# A minibinder against an SMI1/KNR4 family protein

A tryptophan on one of the target's strands is the most distinctive residue of this binding site. Around it lie loops rich in glycine and alanine, a hydrophobic patch on one helix and acidic residues on another. The target is an SMI1/KNR4 family protein from an uncultured Oscillibacter species, and the binder is a 64-residue minibinder that meets it with four strands and their loops.

Target sequence: MDYLNWIQKMVTVRDEMRSLDSEKLYRYYPPNKGCSAEDIFQVENRLKITMDSQYAEFLKCADGWREFFASISLLGTRELISGPDMEMAKELLKIVHPLNPQLGFAEDELLPIAVDEVGACFFVITPPINGENGEVIWFAGQEVERYDSFDRFLSAILQYNIDDLEESFKGQESK

Starting binder: MLEIYPPSDEIPKSRIVSIEAEMITIREGDRETRIIIQTLRDKDGREATIIVIIRFREGDRRRR

Every structure and every change in binding described here is a computational prediction, not an experimental observation. Each candidate is made from the best design so far and compared with it. Substitutions always refer to the binder.

## The helical patch and the small-residue loops

Applied to the starting design, K13V and R57K are predicted to favor binding. Binder K13, in a loop, lies against target M88 and hydrogen-bonds to the backbone of target V118. Valine gives up that bond but touches both M88 and L92, so a nonpolar side chain plausibly suits this patch. On strand 4, K57 keeps the arginine's salt bridge to target E167, while binder R34 gains one to target E145. The two effects are not separated, and both substitutions are carried forward.

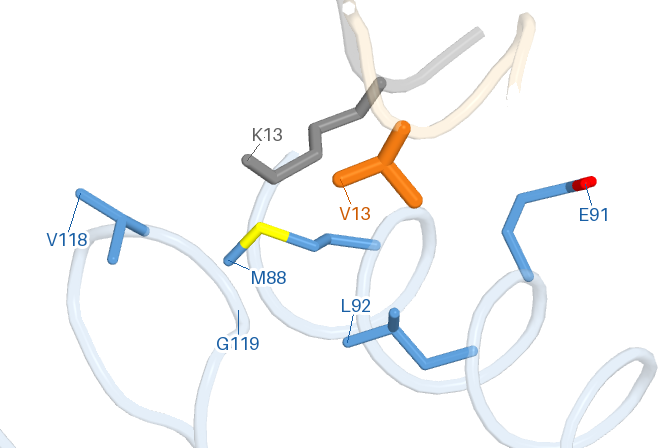
K13V beside target M88, E91, L92, V118 and G119, with the old side chain gray, the new one orange and target residues blue. Only one of the repeated predictions is pictured each time, with dashes for its possible hydrogen bonds; the text counts only contacts that most of the models share.

The Q38V and I50V candidate is predicted to bind far less tightly than the best design so far. Binder Q38, on strand 3, hydrogen-bonds to the backbone of target A120 and rests against A140 and G141. Valine cannot make that bond and only grazes the latter pair. On strand 4, V50 still meets target A120, although binder I4 no longer does. Losing a polar partner for the target's backbone is a likely cost, but I50V may contribute.

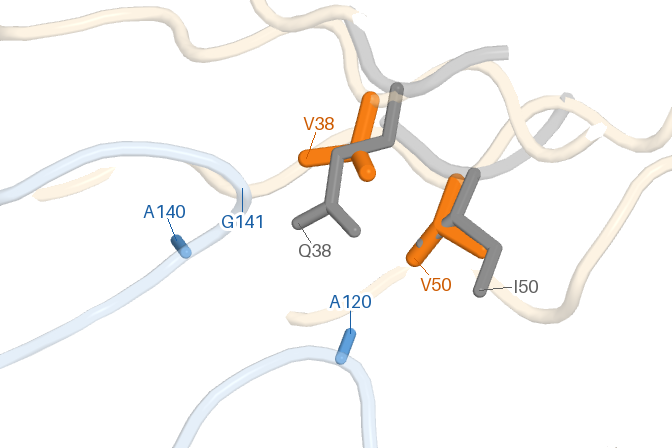
Q38V and I50V with target A120, A140 and G141.

## The N-terminus and the neighboring strands

Owing to L2W and R63V, the modelled complex weakens greatly. Binder L2, on strand 1, sits in a hydrophobic pocket formed by target F69, A70, I72, C121 and the site's tryptophan, W138. The new side chain touches the same residues, but binder M1 loses target D164 and binder I54 loses target V144, which suggests that the larger ring displaces its neighbors. V63 brushes target R152, where the arginine had no lasting partner.

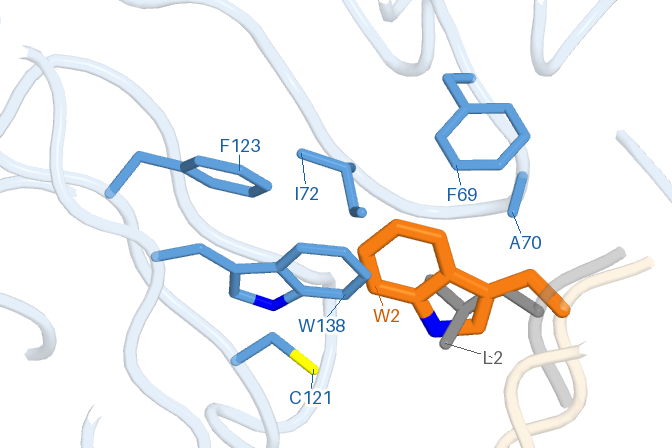
L2W among target F69, A70, I72, C121, F123 and W138.

From what the model says, I19F, R31K and Q38F together likely diminish binding by a wide margin. On strand 2, F19 extends the isoleucine's contact with target I95 to L99 and G141, and on strand 3, K31 preserves the salt bridge to target E167. F38 covers target A120, A140 and G141 but forfeits the backbone hydrogen bond, and binder A21, M23 and I50 lose contacts nearby. The added aromatic surface apparently does not repay these losses, though no single substitution can be blamed.

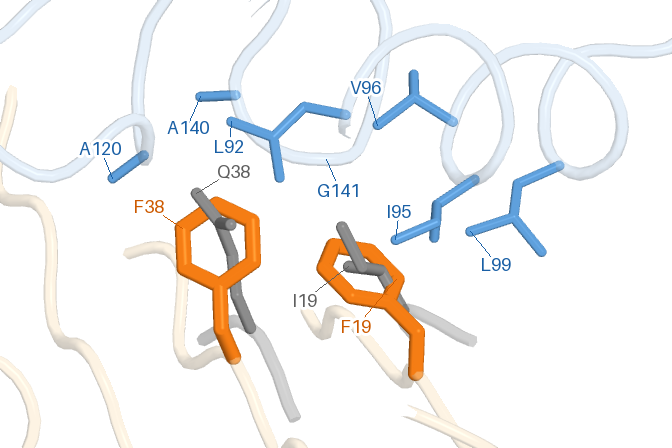
I19F and Q38F with target L92, I95, V96, L99, A120, A140 and G141.

The candidate with M1H, L2V and I36F shows poorer predicted binding. H1 reaches target D163 and E167 as well as D164. The shorter V2 keeps target F69 and W138 and meets Y160, but lets go of A70, I72 and C121. On strand 3, F36 trades target A140 for Q142 and V144, while binder I4 loses target D116 and A120. An underfilled pocket is one reasonable explanation among several.

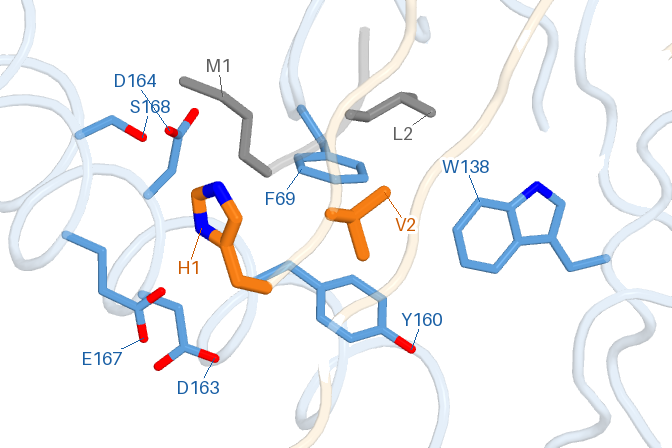
L2V and M1H with target F69, W138, Y160, D163, D164, E167 and S168.

All told, the S8E and K57R candidate is expected to bind no differently, and the best design so far stays in place. Binder position 8 lies in a loop and makes no persistent contact as either residue. R57 meets target D163 and pairs with E167 just as lysine does. Either positive side chain seems to serve, which hints that the first candidate's gain owes more to V13.

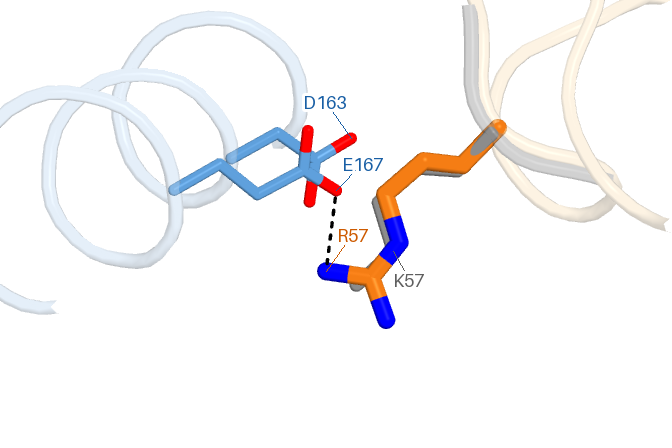
K57R beside target D163 and E167.

Applied to the best design so far, L2E, I16L and I50V are predicted to disfavor binding severely. The model cannot place this candidate reliably, so its contacts are unknown. Beforehand, binder L2 fills the pocket, I16 touches target I95 and I50 touches target A120. Burying a carboxylate among nonpolar groups is usually costly, making L2E a natural suspect, but I50V also appears in an earlier candidate that fares very poorly.

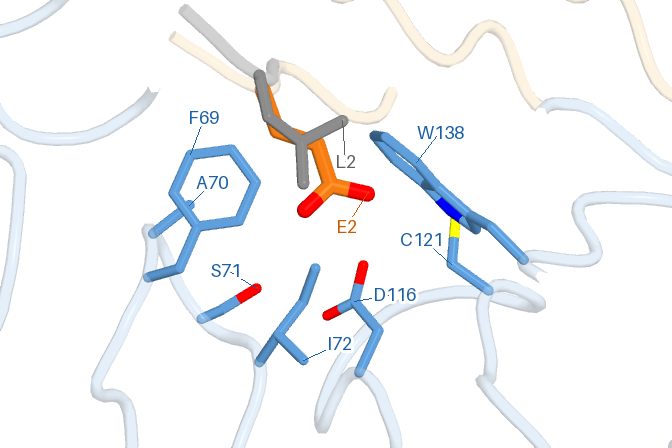
L2E with target F69, A70, S71, I72, D116, C121 and W138.

## The V118 loop and the rim

The L40R candidate is predicted to bind more tightly than the best design so far. Binder L40, on strand 3, has no lasting contact with the target, whereas arginine hydrogen-bonds to the backbone of target V118 and G119. Its length and its guanidinium donors are well suited to reaching a loop's exposed carbonyls. Elsewhere, binder F56 gains target V144 and binder A21 loses side-chain packing with target Q142. As the only substitution, L40R earns the credit and is carried forward.

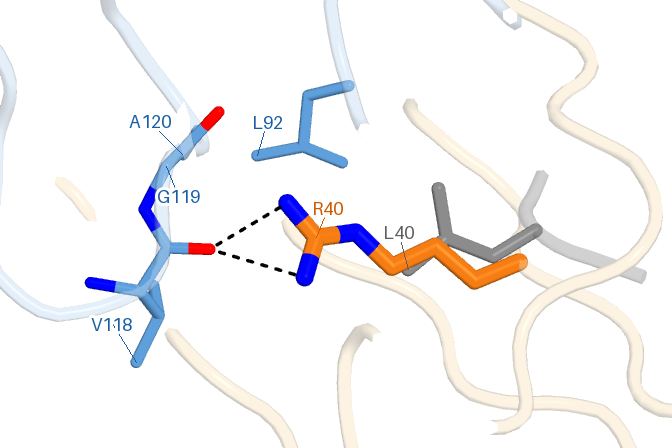
L40R near target L92, V118, G119 and A120.

With V13I and R40S, the modelled complex weakens. Binder I13 retains target M88 and L92 and adds E91, but serine at position 40 makes neither of the arginine's backbone bonds, presumably because it is too short. Binder V52 also loses target C121, and F56 loses target V144. Given the gain from L40R alone, removing the arginine is the likelier cause.

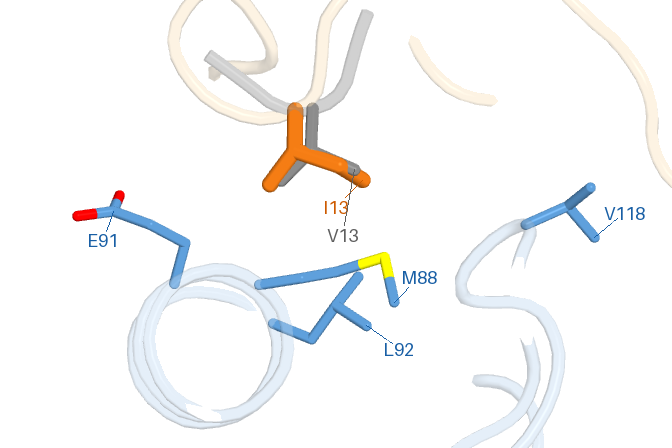
V13I with target M88, E91, L92 and V118.

According to the model, D9E likely has no effect on binding. Neither acid at this binder loop position engages the target, so the extra methylene has little to act on. Binder Q38 loses its contact with target G141 without evident cost. The substitution is not retained.

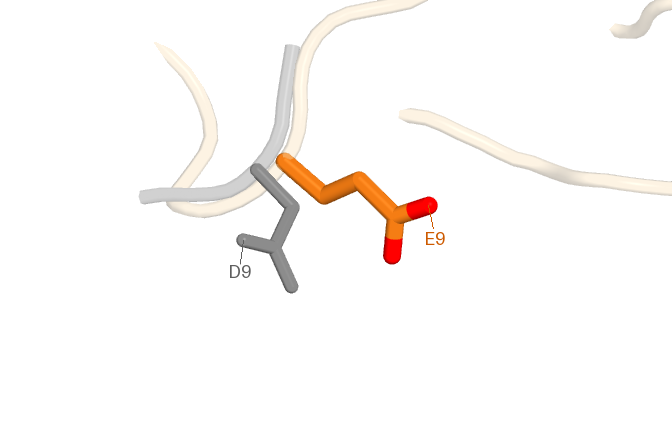
D9E, with no target residue near enough to be drawn.

The candidate with M1E, I19Q and R63E shows essentially unchanged predicted binding and is set aside. E1 stays against target D164, adding a backbone hydrogen bond to it and a hydrogen bond to target S168. Q19 exchanges firm contact with target I95 for glancing contacts across that patch, and position 63 remains free of the target. Either these positions are tolerant, or a gain at one offsets a loss at another.

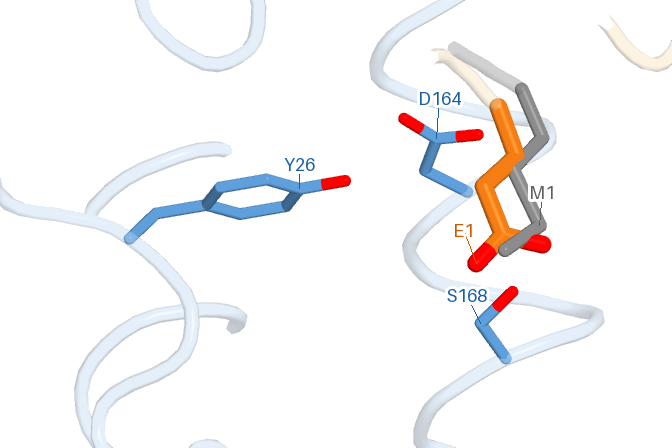
M1E with target Y26, D164 and S168.

## The V144 strand and the binder's ends

Overall, the R34E and Q38R candidate is expected to bind far more weakly. No trustworthy placement emerges, so only the earlier contacts can be described. On strand 3, binder R34 lies along target V144 and hydrogen-bonds to its backbone, while Q38 bonds to the backbone of target A120 and A140. Glutamate cannot donate as arginine does, and it would bring negative charge near target E145. Arginine at 38 can donate but may be too long for the space. Either change could be responsible.

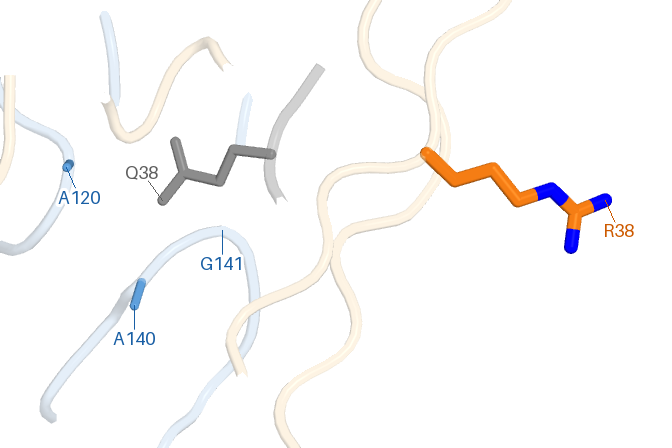
Q38R with target A120, A140 and G141, the candidate laid onto the earlier design's pose.

Applied to the best design so far, R62E is predicted to be binding-neutral. This position in the binder's C-terminal tail holds no steady partner before or after, which fits the indifference to a charge reversal. The best design so far is unchanged.

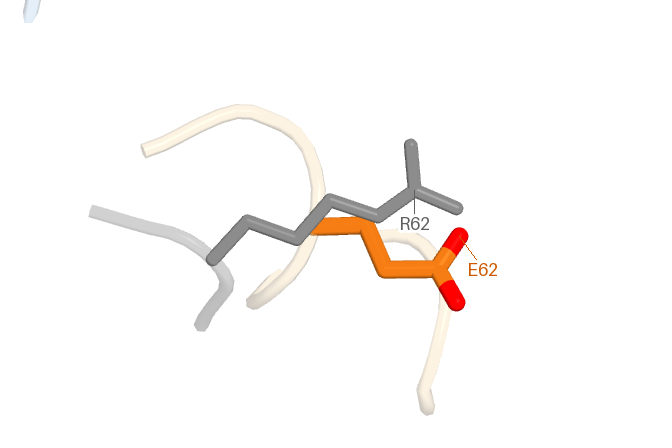
R62E, with no target residue close enough to appear.

The L2K and R63K candidate is predicted to bind less tightly than the best design so far. K2 abandons the hydrophobic pocket, as might be expected of a charged side chain, and binder M1 moves from target D164 to A70 and I72, perhaps as a partial replacement. Binder I4 loses target D116 and A120, while K57 gains a salt bridge to target E166. Position 63 stays out of contact, so L2K is the more probable cause.

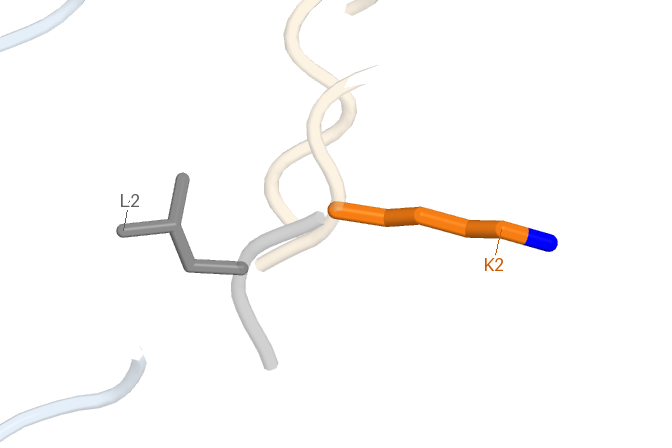
L2K, with the old binder laid onto the new pose and no target residue near enough to be drawn.

Owing to M1K, I37T and R62E, the modelled complex strengthens. K1 exchanges contact with target D164 for a hydrogen bond to S168, and position 37, on strand 3, touches the target as neither residue. E62 now forms a salt bridge with target R152, lies against Y147 and makes a backbone hydrogen bond to E145, while binder M23 loses target V144. R62E alone is neutral and makes none of these contacts, so its role seems to depend on its companions, in a way the contacts do not explain. All three are carried forward.

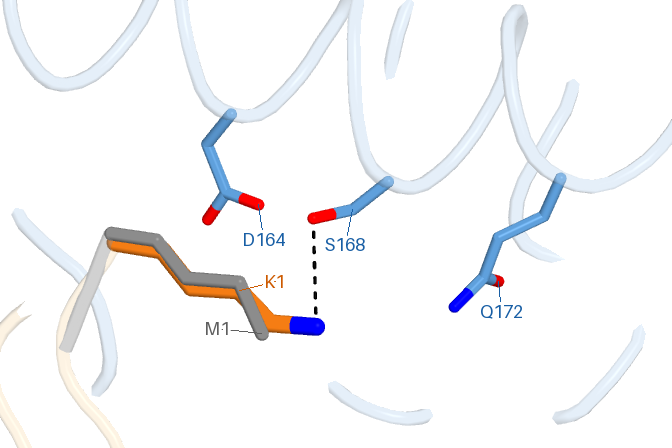
M1K with target D164, S168 and Q172.

From what the model says, K1W, S14A and I36V likely diminish binding sharply. W1 lies against target D164 and E167 but loses the bond to S168, and a bulky aromatic ring may be a poor match for this polar surface. In the binder's loop, A14 gives up the serine's faint contact with target E91. V36 still meets target A140, but binder I50 loses target A120. These modest shifts do not fully explain so large a drop.

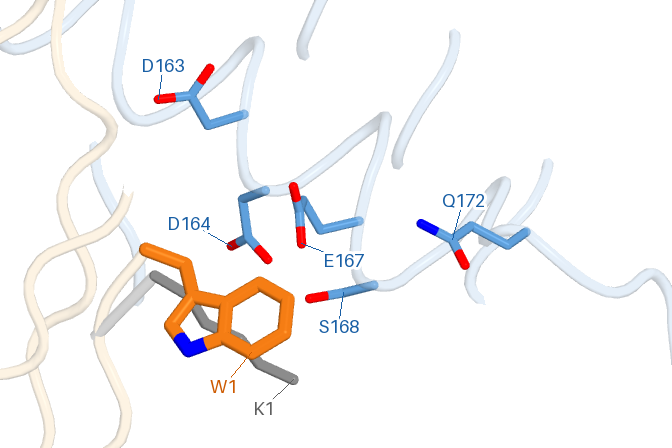
K1W with target D163, D164, E167, S168 and Q172.

## The interface as a whole

The best design overall is the candidate that adds M1K, I37T and R62E to the earlier K13V, R57K and L40R. It is predicted to bind far better than the starting design, and its interface is modelled with confidence.

Final binder: KLEIYPPSDEIPVSRIVSIEAEMITIREGDRETRIITQTRRDKDGREATIIVIIRFKEGDRERR

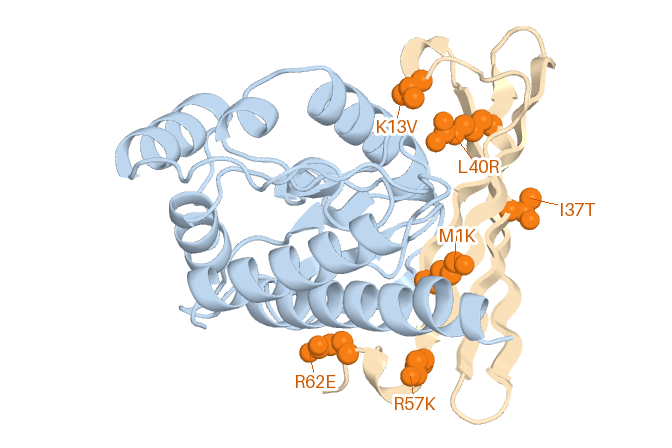
The final complex, with the target pale blue, the binder pale orange and side chains that differ from the start as orange spheres.

The predictions favor a binder that combines well-fitted hydrophobic side chains with hydrogen bonds to the target's backbone. Leucine is preferred at binder position 2, in the pocket beside target W138, since every candidate with a larger, smaller or charged residue there fares worse, albeit alongside other substitutions. Binder I54 and F56 also cover W138, though neither is varied. A small nonpolar residue at 13 appears to suit target M88 and L92.

On strand 3, the predictions favor glutamine at 38 for the backbone of target A120 and A140, and arginine at 40 for that of V118 and G119, the latter being the only gain traced to a single substitution. R34, bonded to target V144, also appears worth keeping. At the rim, lysine or arginine at 57 pairs with target E167, and the best design places lysine at 1 near target S168 and glutamate at 62 against target R152.

The changes to avoid, on these predictions, are charge or altered size at position 2, replacement of Q38 and shortening of R40. Added aromatic bulk at the interface and trimming I50 to valine also deserve caution, as both occur only in candidates with weaker predicted binding.